One methionine sits on a helix in the middle of our site, offering its greasy, flexible side chain to a binder. It belongs to our target, a CBS domain-containing protein from a Dadabacteria bacterium.

Here is the target sequence: MIGNIKIKEIMTTDVMSVHDSENLSVVAKIFRENPIHHVPVLKGKRPVGIISTQDLFKLIFDFDSTDTRMLDTLLDHTYKIKDVMTDKLVIFEEESTLKDAAKILSDSSLHSIMVVNSKGDLTGIVTTTDLMRFLYKNIE

And here is the starting design, a 68-residue minibinder: MEYDFTPEERELIRELARAYLDRLERYGPDDEDAYEAARPALRIFVDGTGVDPEAAESARRHARELEQ

Predicted complex (target, then binder):
Amino acid sequence: MIGNIKIKEIMTTDVMSVHDSENLSVVAKIFRENPIHHVPVLKGKRPVGIISTQDLFKLIFDFDSTDTRMLDTLLDHTYKIKDVMTDKLVIFEEESTLKDAAKILSDSSLHSIMVVNSKGDLTGIVTTTDLMRFLYKNIE
Amino acid sequence: MEYDFTPEERELIRELARAYLDRLERYGPDDEDAYEAARPALRIFVDGTGVDPEAAESARRHARELEQ
Repeated sequence: MIGNIKIKEIMTTDVMSVHDSENLSVVAKIFRENPIHHVPVLKGKRPVGIISTQDLFKLIFDFDSTDTRMLDTLLDHTYKIKDVMTDKLVIFEEESTLKDAAKILSDSSLHSIMVVNSKGDLTGIVTTTDLMRFLYKNIE
Repeated sequence: MEYDFTPEERELIRELARAYLDRLERYGPDDEDAYEAARPALRIFVDGTGVDPEAAESARRHARELEQ
């Protein structure tokens, strides 16, 4: 039964993340160098926030420079990760079901779910895109 | 739950998912209109279409509009 599939079976497990003590320019570098659009923020191994490409774009929108060193310096002198990140997270354990994930994402403005093990450590992420790809491939 | 879905429900979920994925590829992950296709697909997946067939047809029309 497709709705009873565990989210650990469909989640993204190779998750690039940053620690809450790192400079915001580290997140900017990750976005420049990787085809990803969301980066979890960790305290230890625990997810405490998430930053999107859109969040970063809002910070640099009015700045005309394309010099990455100037933009990185501006970001690091002006902002801290905790002040930029979204800390409204939905966190599921690995044994949660696909149907549970679909219900939460259908009812909210959130587009991702952090997945943790029994210790609360981040083990993966499930996104609206993960669900849509899975459904498109498997609903038949 | 494949036996819980009618052929119409399966087709609608597939069309909405495809519309979402096509919008994402065309306009990137920040396209709010893509999420309009995703939400009804997820709701049909969770609850089915048996409550209101007109709502399901409205979602299908919306998905087609997003593909243009």

Every structure and outcome that follows comes from prediction, so treat the effects on binding as plausible guesses that nobody has measured.

That methionine is the target's Met132, and two binder helices close around it. The first runs along the target's Thr129, Tyr136 and Ile139, while the second reaches across to Ala102 and Ser106. Each step makes one or more substitutions in the best design so far and is compared with it.

We begin with leucine in place of the binder's Met1, which is predicted to be harmless. Neither side chain keeps any lasting contact with the target. With nothing gained, we keep the starting design.

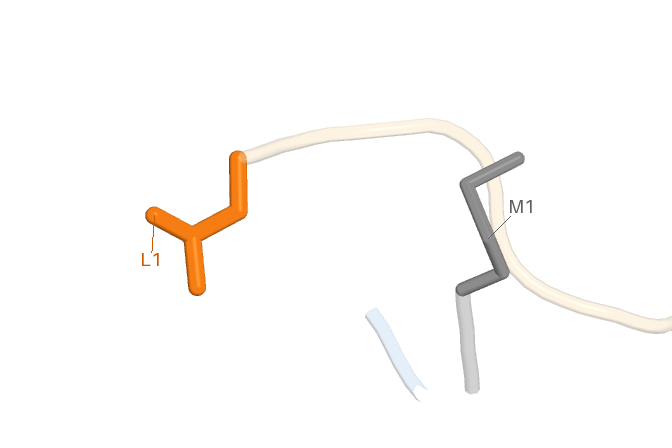
Leucine in place of Met1, with the old binder overlaid on the new pose and no target residue near enough to draw; close-ups show old side chains in gray, new in orange and target residues in blue. These views use one predicted model apiece and draw its polar contacts as dashes; the text follows the consensus of the predictions, so the two can differ.

Alanine in place of Arg43, on the binder's second helix, makes no real difference in silico. Arginine donates a hydrogen bond to the backbone of the target's Ser106, whereas alanine only grazes that residue. The bond appears dispensable, but we have no reason to keep the change.

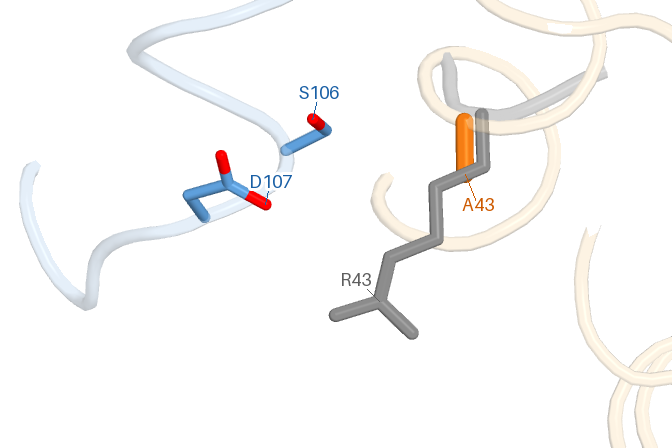
Alanine in place of Arg43, beside the target's Ser106 and Asp107.

On the first helix, tryptophan in place of Tyr20 is predicted to be very harmful. Tyrosine lies against the target's Thr128, Thr129 and Met132 and hydrogen-bonds to Thr129. With tryptophan, the binder has no reliable placement, perhaps because the double ring is too bulky here.

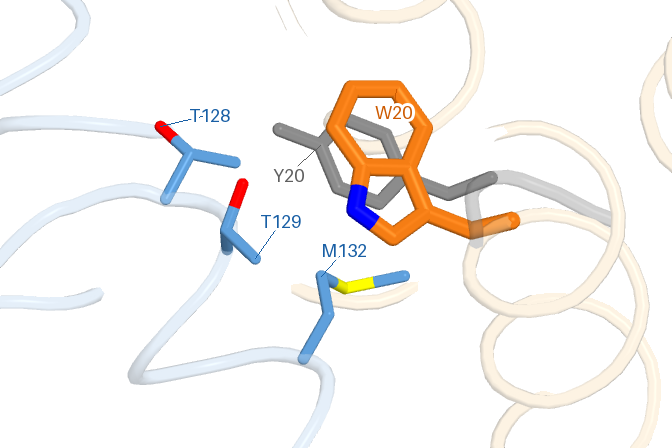
Tryptophan in place of Tyr20, with the target's Thr128, Thr129 and Met132.

Isoleucine in place of Tyr35, on the second helix, underperforms in silico. The tyrosine ring covers both His111 and Thr128 of the target, while isoleucine retains only His111. The shorter, branched side chain probably cannot span the two.

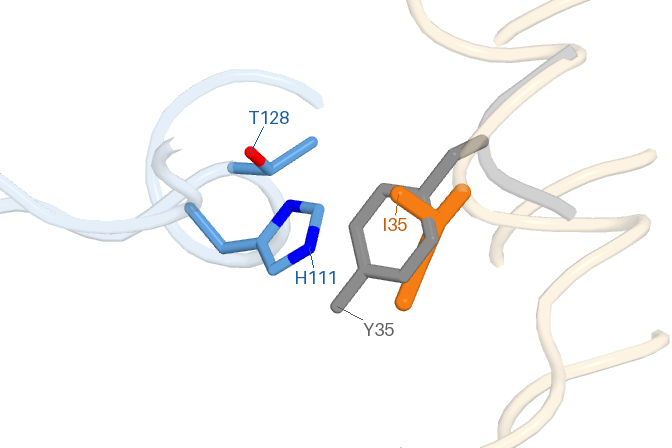
Isoleucine in place of Tyr35, near the target's His111 and Thr128.

Next come threonine in place of Tyr3, proline in place of Arg14 and aspartate in place of Ala38. Together they underperform badly in silico, and the pose becomes uncertain. Tyr3 only brushes the target, but Arg14 rests on its Tyr136 and Ile139 and bonds to the Tyr136 backbone, and Ala38 touches Met132. Proline could disrupt the first helix, and aspartate could bury a charge against methionine. We cannot separate these effects.

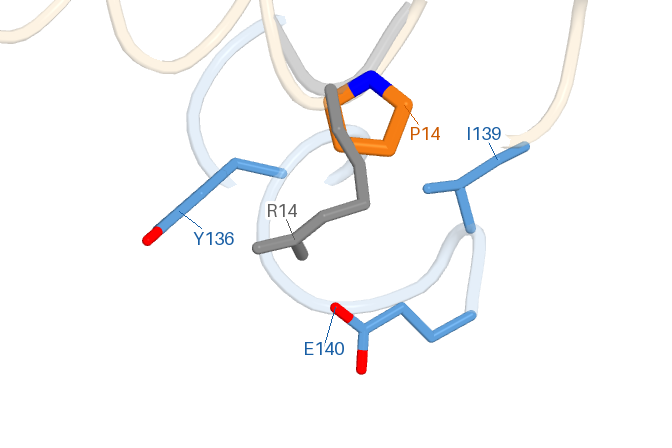
Proline in place of Arg14, by the target's Tyr136, Ile139 and Glu140.

Isoleucine in place of Leu42 is predicted to be harmful. From the second helix, leucine nestles among the target's Ala102, Leu105, Ser106, Leu131 and Met132. Isoleucine loses Leu105, and the binder's Arg39 stops packing against Ser106. The two side chains are equally large, so the position of the branch seems to matter in this pocket.

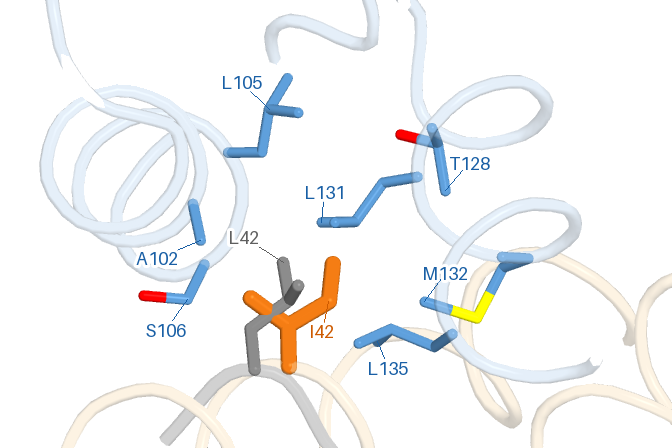
Isoleucine in place of Leu42, among target residues including Ala102, Leu105, Leu131 and Met132.

One helical turn along, glutamate in place of Val46 underperforms in silico. Valine sits against the target's Lys99, Ala102 and Lys103, while glutamate yields no trustworthy pose. Nearby lysines might seem to invite an acid, but this position probably meets their hydrocarbon stems, which suit a nonpolar partner.

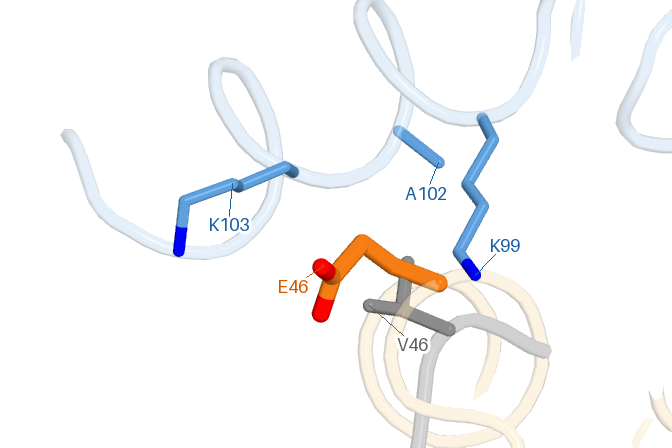
Glutamate in place of Val46, facing the target's Lys99, Ala102 and Lys103.

Now take tyrosine in place of Phe5, methionine in place of Arg10 and tryptophan in place of Ala17. The combination is predicted to be severely harmful. Originally, Phe5 and Arg10 lean on the target's Ile139, and Ala17 fits against Met132 and Tyr136; afterwards, the complex cannot be modelled with confidence. Crowding by tryptophan is a reasonable suspect, though it is not tested alone.

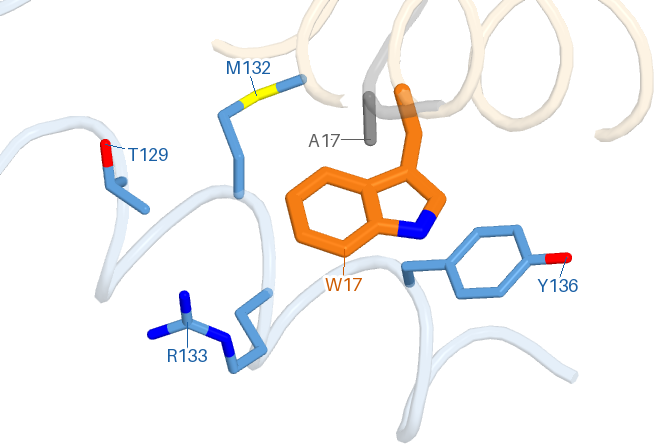
Tryptophan in place of Ala17, near the target's Thr129, Met132, Arg133 and Tyr136.

With tyrosine in place of Arg43, the design underperforms in silico. Tyrosine still bonds to the backbone of the target's Ser106 and adds packing there. The binder's Asp30 lets go of the target's Gln54, but that also happens with alanine at position 43, at no cost. The contacts leave this result unexplained.

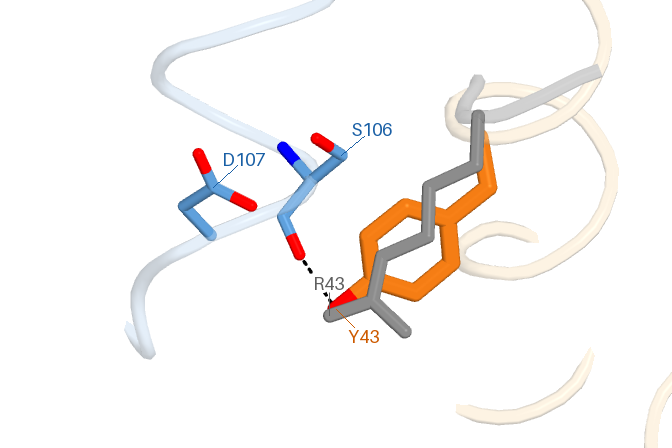
Tyrosine in place of Arg43, beside the target's Ser106 and Asp107.

Glutamate in place of Met1, glutamate in place of Asp30 and tyrosine in place of Leu42 are together predicted to be very harmful. No dependable pose remains. Met1 has no regular partner and Asp30 touches the target's Gln54 from a loop, whereas Leu42 fills the hydrophobic pocket. A larger ring with a polar tip may fit poorly there, although the blame could be shared.

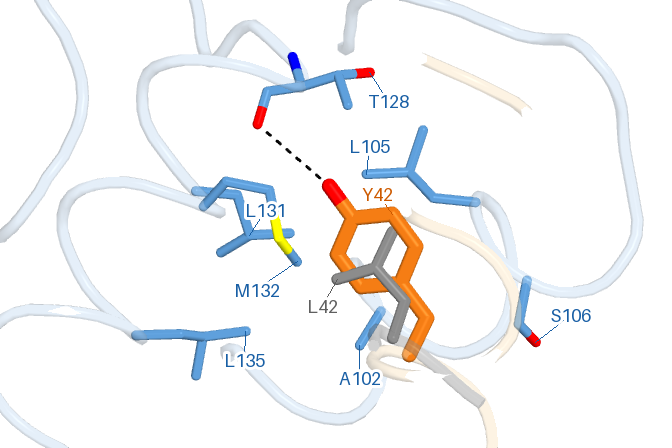
Tyrosine in place of Leu42, among target residues including Ala102, Leu105, Leu131 and Met132.

Glutamine in place of Glu2, glutamate in place of Asp30 and lysine in place of Arg43 are, as a set, predicted to be harmless. Gln2 just reaches the target's Met1. Glu30 trades Gln54 for hydrogen bonds to the target's His37 and Thr53, and Lys43 keeps the Ser106 bond while adding a salt bridge to Asp107. These polar gains bring no net benefit, perhaps because water competes for them, so the starting design stays.

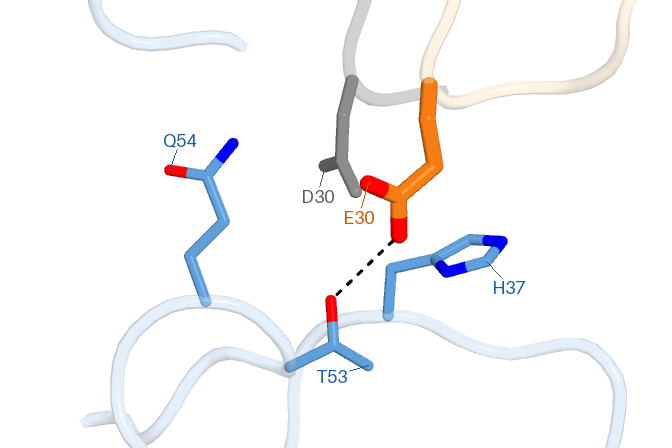
Glutamate in place of Asp30, with the target's His37, Thr53 and Gln54.

Histidine in place of Tyr20 outperforms the starting design in silico. It still hydrogen-bonds to the target's Thr129 and packs against Thr129 and Met132. It gives up Thr128 and the bond to the Thr129 backbone, and the binder's Leu21 slips off Tyr136. Fewer contacts hardly explain a gain, but given the tryptophan result, a compact polar ring may simply sit more comfortably. This becomes the best design so far.

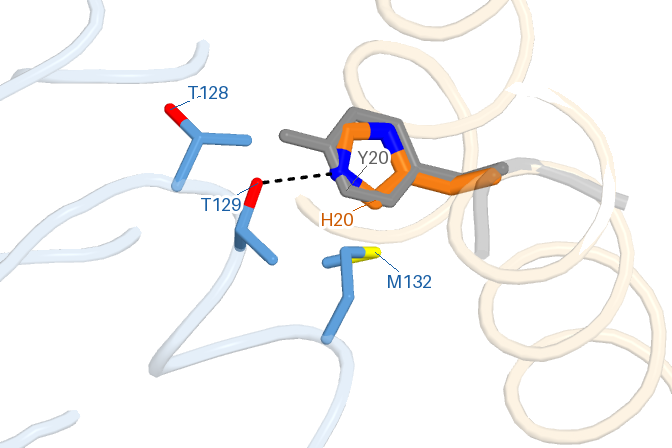
Histidine in place of Tyr20, with the target's Thr128, Thr129 and Met132.

To that design we add leucine in place of Glu15, phenylalanine in place of Leu16 and tyrosine in place of Asp47, a step predicted to be helpful. Positions 15 and 16, on the first helix, have no lasting target contact before or after. Neither does Asp47 on the second, but tyrosine there reaches far enough to hydrogen-bond to the target's Lys103 and Asp107. The binder's Arg43 also gains a salt bridge to Asp107, while Arg39 loses its packing on Ser106. Tyr47 offers the most visible explanation, yet the others could help by steadying the fold. All three are carried forward.

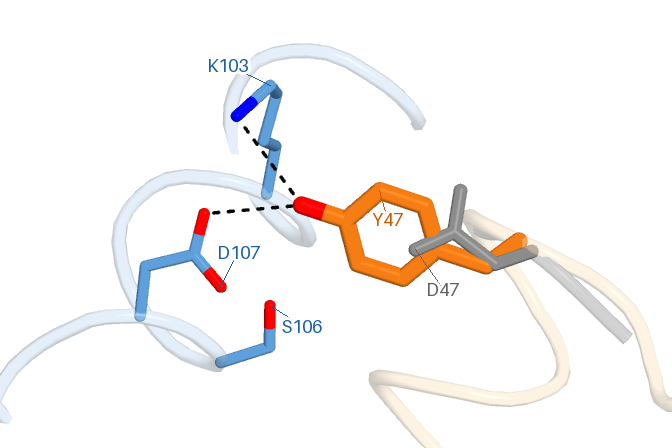
Tyrosine in place of Asp47, near the target's Lys103, Ser106 and Asp107.

Glutamate in place of Asp4, methionine in place of Leu24 and glycine in place of Asp30 leave the design about level in silico. Position 4 loses a faint touch on the target's Met1, position 24 loosens against Thr129, and loop position 30 remains marginal. Elsewhere, the binder's Leu21 regains Tyr136 as Leu42 loses Leu131. These shifts may cancel, and we adopt none of the substitutions.

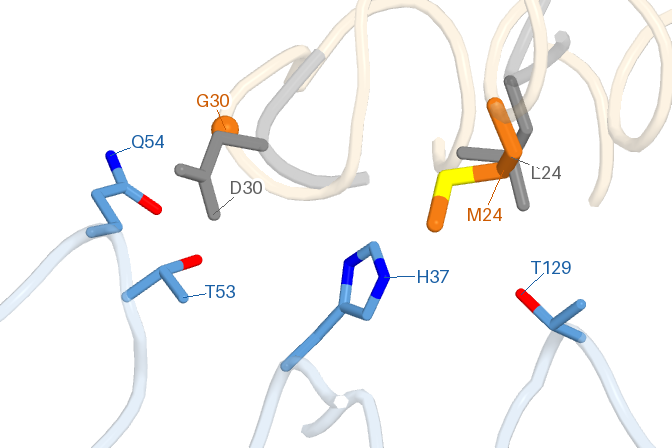
Glycine in place of Asp30 and methionine in place of Leu24, with the target's His37, Thr53, Gln54 and Thr129.

On its own, glycine in place of Asp30 is predicted to be harmless. By now the aspartate only skims the target's His37, Thr53 and Gln54, and glycine still skims the latter two. The side chain seems to contribute little, and the best design so far is unchanged.

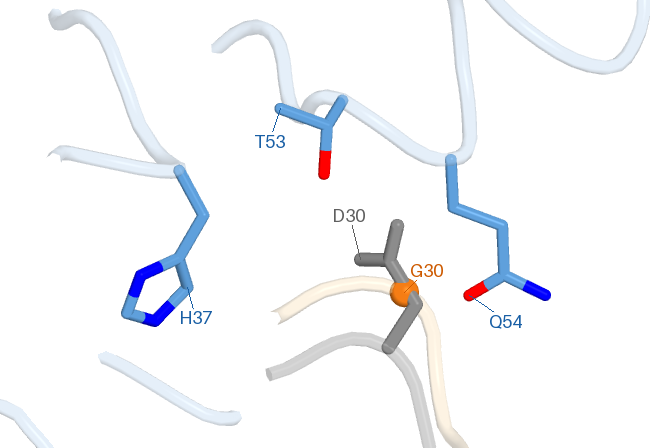
Glycine in place of Asp30, near the target's His37, Thr53 and Gln54.

Tyrosine in place of Leu21 underperforms in silico. Leucine presses on the target's Met132 and Arg133, whereas tyrosine makes only glancing contact with Thr129 and Arg133. The binder's Ile13, Ala17 and Arg18 lose Leu135, Met132 and Tyr136 respectively, despite new contacts from Tyr3, Arg10 and Arg39. The larger ring probably nudges the first helix out of its seat.

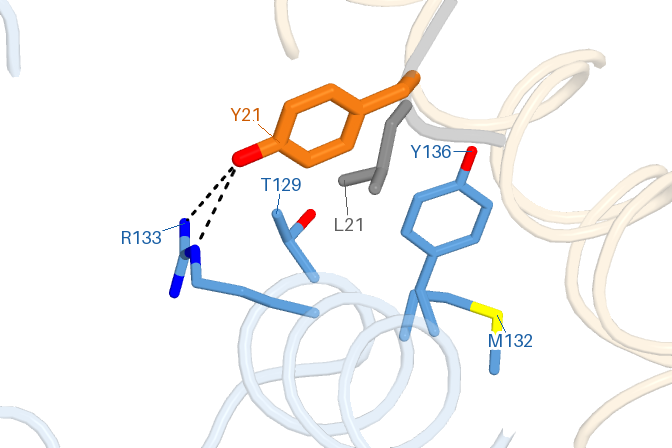
Tyrosine in place of Leu21, with the target's Thr129, Met132, Arg133 and Tyr136.

The best design overall therefore carries Leu15, Phe16, His20 and Tyr47. It outperforms the start by a wide margin in silico, with a confidently predicted interface.

Its sequence is: MEYDFTPEERELIRLFARAHLDRLERYGPDDEDAYEAARPALRIFVYGTGVDPEAAESARRHARELEQ

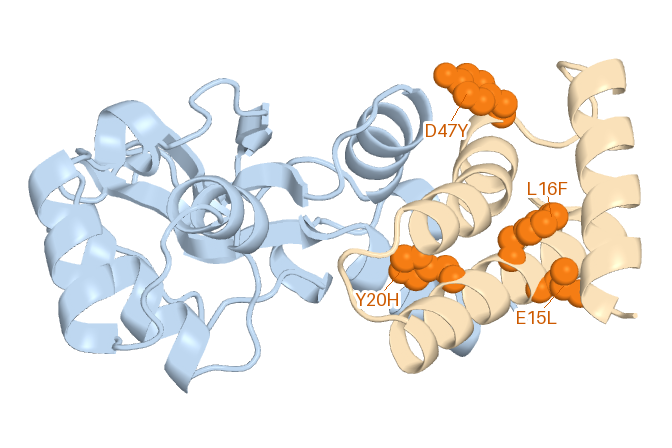
The final complex, with the target in pale blue, the binder in pale orange and side chains that differ from the start as orange spheres.

So what does this target want? The predictions favor close nonpolar packing around its Met132, with leucines at binder positions 21 and 42 and, on less direct evidence, alanines at 17 and 38. They favor histidine at 20 against the target's Thr129, tyrosine at 35 across His111 and Thr128, and valine at 46 against Ala102 and Lys103. The binder's Phe5, Ile13, Arg14 and Phe45 extend the modelled interface over Leu135, Tyr136 and Ile139, though none is tested alone. At the rim, the preferred design has Tyr47 and Arg43 engaging the target's Asp107, with Leu15 and Phe16 away from the interface, while positions 1 and 30 look tolerant.

The predictions argue against bulkier rings around the central methionine, isoleucine at binder positions 35 or 42, an acid at 46 and tyrosine at 43. Above all, they favor side chains that fit the hydrophobic center closely, since extra contacts alone do not reliably improve the design.